Engineer: The target is the bacterial iron donor protein CyaY: MPTRSDFANDSLFRGAVQDVYEALAEQFEDILEELEESNPTKADFFEPQLSAGSLTIAFEDNSVFMLSQQTPTHEIWLSANYTAWHFLCQQGQWIERDSGDAMTDILAQLLCEKIGLEVQIQL

The starting minibinder is: SDEDEEEEEEEEEFNKTTIKILRKQLESLKELYEKVKADPDNPELIEKFIKQKKQLIVLVKFFLEMMAARNQ

Predicted structure:
Amino acid sequence: MPTRSDFANDSLFRGAVQDVYEALAEQFEDILEELEESNPTKADFFEPQLSAGSLTIAFEDNSVFMLSQQTPTHEIWLSANYTAWHFLCQQGQWIERDSGDAMTDILAQLLCEKIGLEVQIQL
Amino acid sequence: SDEDEEEEEEEEEFNKTTIKILRKQLESLKELYEKVKADPDNPELIEKFIKQKKQLIVLVKFFLEMMAARNQ
């Protein structure tokens, strides 16, 4: 059974997710700058968008990666490349609830496959 | 209460975001379908259409699963 994260209440969970989204958005700006030099066409379609509770990235091939907060379970859900991942926070790290893989590693791999640029994501 | 208001705003934004994404993806798929009809012997276009259709189906399933979990 998946392990629930250690947030004491929904408000703390929502705040942690907002911090994650803001950190990711900042790093996506850095990735966009590098992509503009290496592949301007893909950069024109690389479109991160932050909303309340979700963060999406659109790409040249019309696909979308979507991170969405799942408040009832204190998780972040990711839809990408025909697959879904479900992350929970343990000891300050967001990890996939079944595999234990770090969310940052999964995101970095997915972005590299999508845009052809090696990236590192750190939270 | 403030918690109830935050939950209502979150649900409204989730619904708005979901509709926007699905509409954009459906319109893109319709445009690709027209290209396939105009060039039906092009296997690259057919494969691209099948791929985009599958992506839309997976995305719809993802949203349905999220909605189901939020209502529990």

Analyst: All structures and binding effects here are computed by a model rather than measured.

Engineer: Take E7I, K54M and R70F together. Binder E7, in helix 1, grazes target R14. In helix 2, K54 rests on target Y82, and R70 hydrogen-bonds to target Q70 and the Q69 backbone. Does this variant help, hurt or do nothing?

Analyst: It is predicted to help, and becomes the working design. I7 meets target T71 and P72, M54 stays on Y82, and F70 lies against Q70 and P72. Covering the proline with nonpolar side chains may pay off, but no mutation can take sole credit.

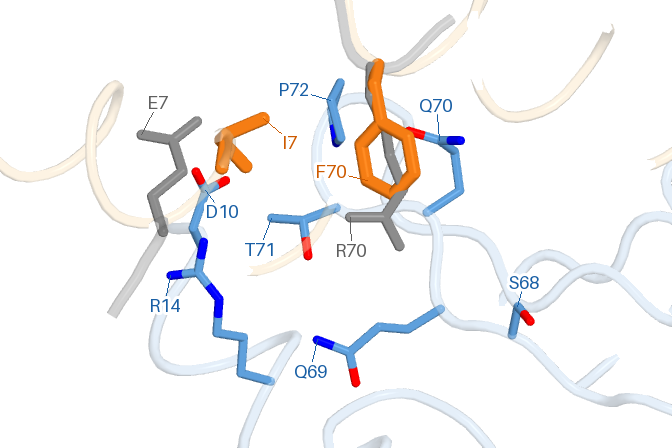
R70F and E7I near target Q70, T71 and P72, with old side chains gray, new ones orange and target residues blue. Each close-up shows one of several predicted models, with close polar atoms joined by dashes; the text follows the consensus of the predictions, so the two can differ.

Engineer: Rate F70M, replacing that ring against target Q70 and P72: positive, negative or null for affinity?

Analyst: Strongly negative, the model says. Methionine only brushes those residues, and binder I7 loses P72. A flexible chain probably covers this patch less well than a flat ring.

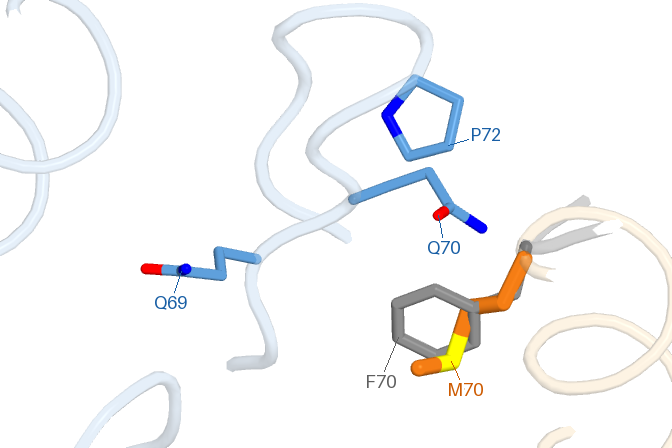
F70M beside target Q69, Q70 and P72.

Engineer: Binder E10, in helix 1, forms a salt bridge with target R14 and hydrogen-bonds to Q69 and T71. Which way does affinity move with E10A?

Analyst: Sharply downward in the prediction. A10 touches target A52 instead, and binder E6 loses R14. Alanine can make none of glutamate's side-chain bonds, which likely explains the drop.

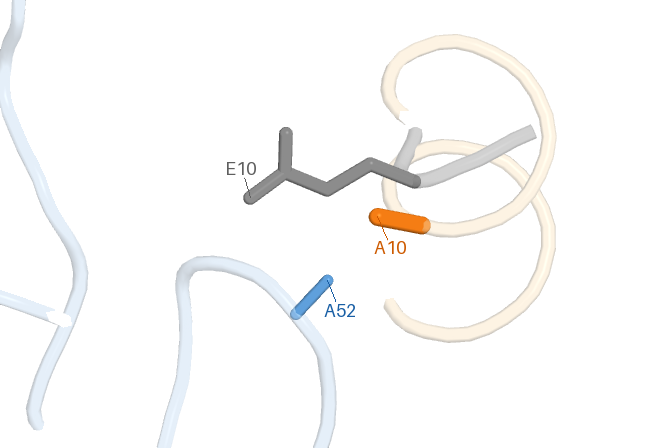
E10A near target A52, with the old binder laid onto the new pose.

Engineer: Consider V58T in helix 2, where valine sits against target Y82. Does it raise, lower or preserve binding?

Analyst: It raises predicted binding, so we carry it forward. T58 keeps Y82 and adds target T83, while binder F62 gains target S68. A similarly sized side chain with a hydroxyl may suit this partly polar spot, though no new hydrogen bond appears.

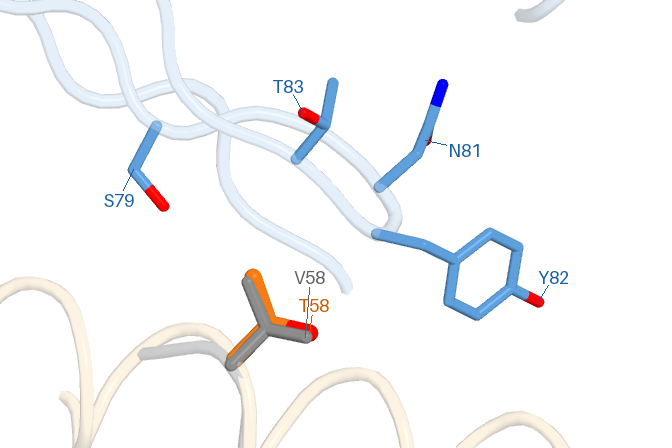
V58T among target S79, N81, Y82 and T83.

Engineer: Binder E10 bonds to target Q69 and T71, and T18 just reaches target M66. With E10V and T18V, does the binder hold on any differently?

Analyst: Yes, its modelled hold is much weaker. V10 touches Q69 without the hydrogen bonds, V18 has no stable partner, and binder I7 leaves T71 and P72. Losing glutamate is the likely cause, given E10A, but T18V could contribute.

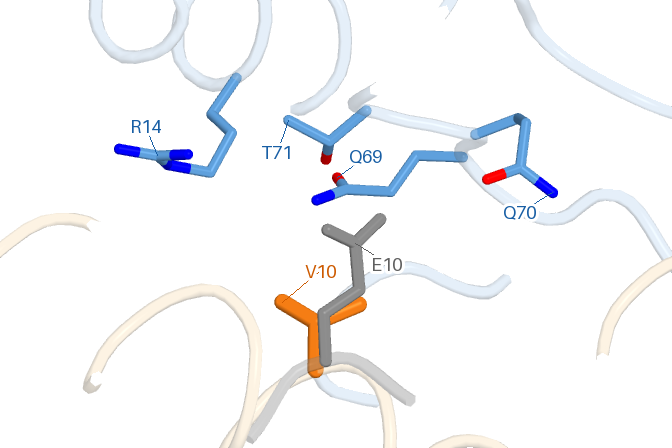
E10V near target R14, Q69, Q70 and T71.

Engineer: In helix 2, K51 skims target Y82, M66 contacts S68 and W77 and bonds through its backbone to Q70, and A69 touches Q70 and W77. Do K51M, M66F and A69Q together help, hurt or do nothing?

Analyst: They are expected to hurt badly. Binder M51 and Q69 keep the old partners, and F66 even adds contact with target Q69 and Q70, yet I7 loses T71 and P72. Extra bulk might displace helix 1, but the blame can't be assigned.

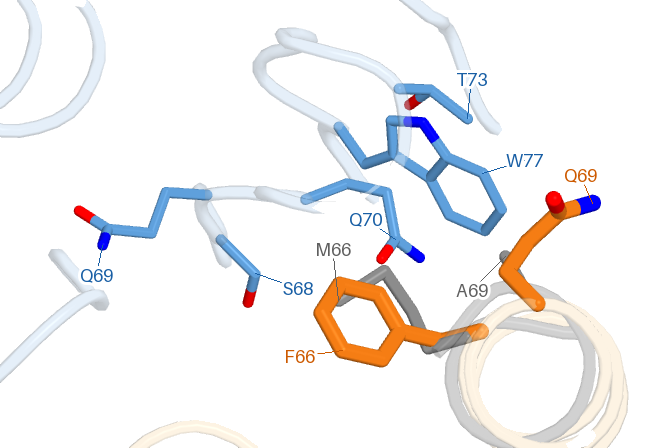
M66F and A69Q beside target S68, Q69, Q70 and W77.

Engineer: Binder F62, in helix 2, spans target S68, W77, L78, S79 and A84. Is F62L positive, negative or null?

Analyst: Heavily negative for predicted affinity. Leucine retains only S79 and A84, and binder S28 loses its hydrogen bond to target N62. This stretch of strand surface seems to need the ring's breadth.

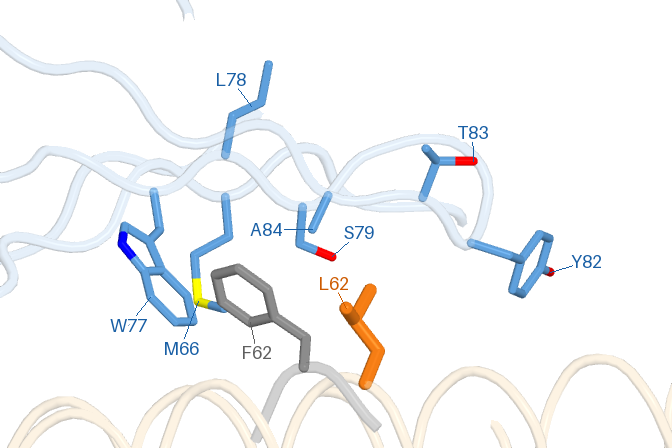
F62L against target W77, L78, S79 and A84.

Engineer: Binder I21 contacts target V64, and E65 lies along W77. Where does affinity go with I21R plus E65F?

Analyst: Far downward, as computed, though the model cannot place the binder reliably, so the new contacts are unknown. A charge against nonpolar V64 could be costly, but neither mutation is isolated.

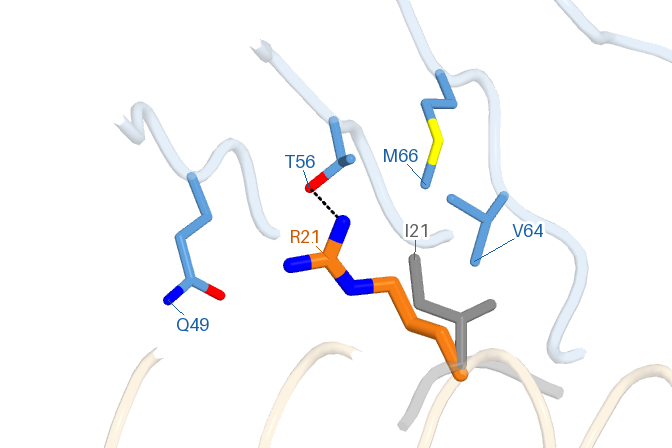
I21R near target Q49, T56, V64 and M66.

Engineer: Binder E6, in helix 1, leans on target R14 and forms a salt bridge with it. Does E6D raise, lower or preserve binding?

Analyst: It roughly preserves predicted binding, and we keep E6. The shorter aspartate gives up the nonpolar contact but retains the salt bridge, which apparently suffices.

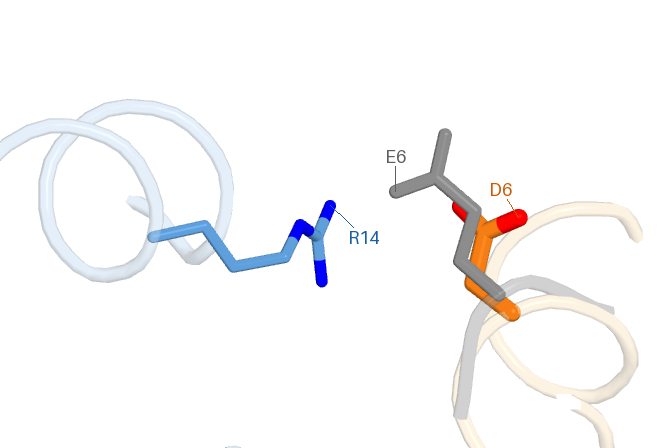
E6D beside target R14.

Engineer: Binder E3 sits near the like-charged target D10, and F62 covers S68, W77, L78, S79 and A84. Do E3P and F62L change the hold?

Analyst: Yes, the model has it loosening greatly. The binder shifts, P3 hardly reaches target R14, and L62 contacts T83 and A84. F62L is costly alone, so this says little about the proline.

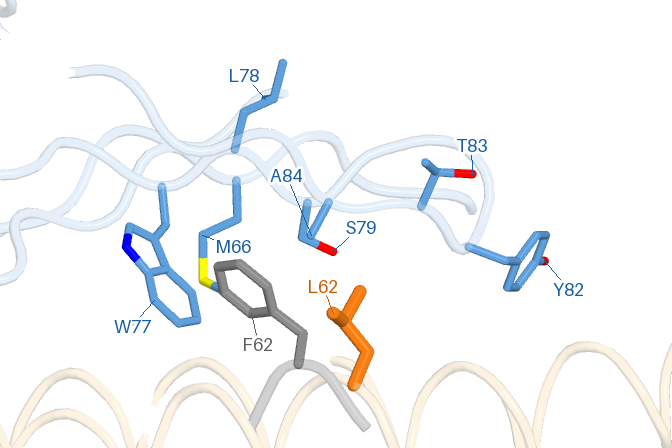
F62L among target W77, S79, T83 and A84.

Engineer: Back to binder F70, on target Q70 and P72. Is F70I helpful, harmful or neutral?

Analyst: Very harmful in the prediction. Isoleucine makes only glancing contact there, and binder I7 loses target T71. As with methionine, being nonpolar seems insufficient without the ring's shape.

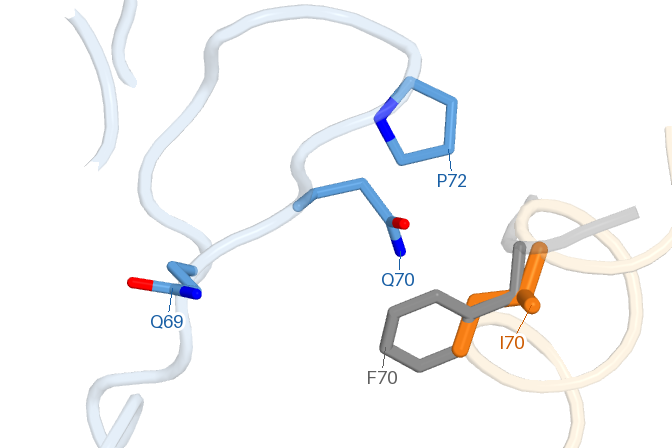
F70I beside target Q69, Q70 and P72.

Engineer: Rate E10D, shortening the binder side chain that bonds to target Q69 and T71.

Analyst: Strongly negative for modelled affinity. Aspartate keeps those bonds and forms a salt bridge with target R14, so its own contacts don't explain the result. Binder T58 loses T83 and binder M66 loses S68, hinting that the shorter reach changes how the binder sits.

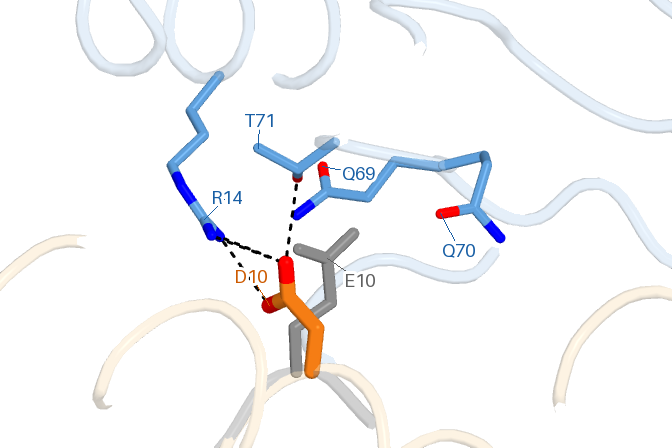
E10D near target R14, Q69 and T71.

Engineer: Binder K51 is at the fringe of target Y82, and F70 rests on Q70 and P72. Which way do K51Y and F70L move affinity?

Analyst: Steeply downward in the model, with no trustworthy bound arrangement to inspect. That fits the other replacements of F70, but K51Y may share responsibility.

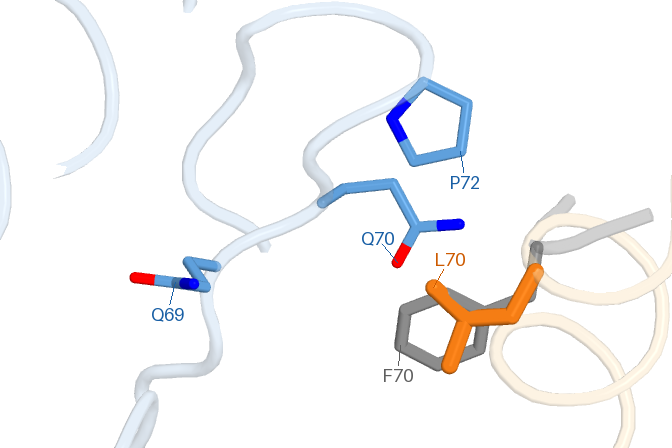
F70L near target Q69, Q70 and P72.

Engineer: Consider E10P, again at the binder glutamate bonded to target Q69 and T71. Is binding raised, lowered or preserved?

Analyst: Predicted binding is greatly lowered. Proline touches Q69 but makes neither hydrogen bond, and binder E6 loses target R14. Besides lacking glutamate's charge and reach, it may distort helix 1.

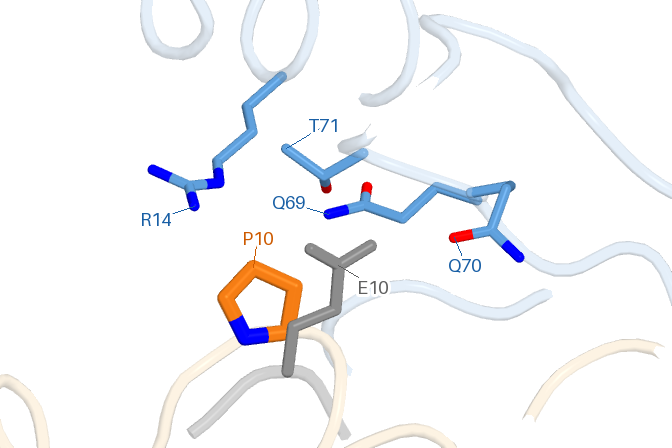
E10P near target R14, Q69 and T71.

Engineer: Binder Q52, in helix 2, hydrogen-bonds to the backbone of target D61. Does Q52R hold on any differently?

Analyst: Not really; the prediction is about the same, so Q52 stays. Arginine bonds to the backbones of target D61 and N62 and touches S63. Meanwhile binder I21 trades V64 for target M66 and F62 loses S68, so gains and losses may cancel.

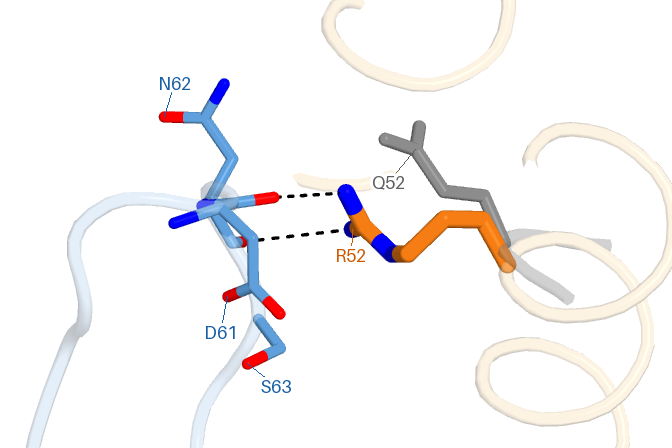
Q52R beside target D61, N62 and S63.

Engineer: Binder E6 pairs with target R14, and Q55 contacts N81 and Y82. Do E6L and Q55N together help, hurt or do nothing?

Analyst: They are predicted to help, and both join the working design. L6 lies against R14, binder E3 now forms a salt bridge to that arginine, and N55 meets target S63. Leucine may cover arginine's nonpolar stem while E3 answers its charge, but the two mutations can't be separated.

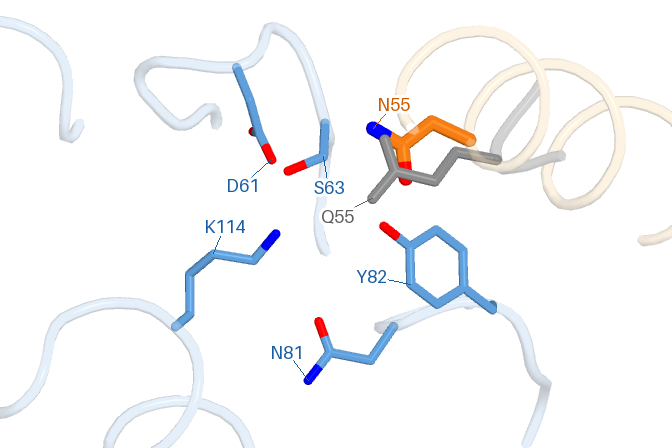
Q55N among target D61, S63, N81 and Y82.

Engineer: Which design is best overall?

Analyst: That one, carrying E6L, E7I, K54M, Q55N, V58T and R70F. Its modelled interface is confident, and its predicted binding is far better than at the start: SDEDELIEEEEEEFNKTTIKILRKQLESLKELYEKVKADPDNPELIEKFIKQKMNLITLVKFFLEMMAAFNQ

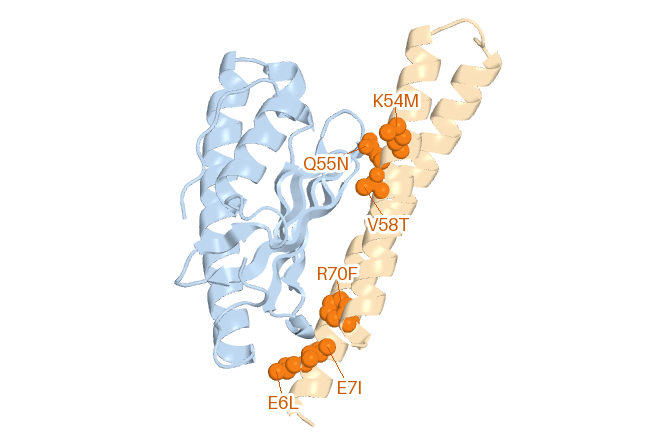
The final complex, with the target pale blue, the binder pale orange and side chains that differ from the start as orange spheres.

Engineer: So what does CyaY want from a binder?

Analyst: The predictions favor glutamate at binder position 10, reaching target R14, Q69 and T71, and phenylalanines at 62, across the W77 strand, and 70, against Q70 and P72. Threonine is preferred to valine at 58, beside target Y82 and T83. Binder L6, I7, M54 and N55 belong to favorable combinations, with their individual value unresolved. Positions 6 and 52 tolerate some change.

The predictions argue against shortening or neutralizing binder E10, and against swapping either ring for an aliphatic chain. Added bulk at 66 and 69, or arginine at 21, also calls for caution, though those appear only in combinations.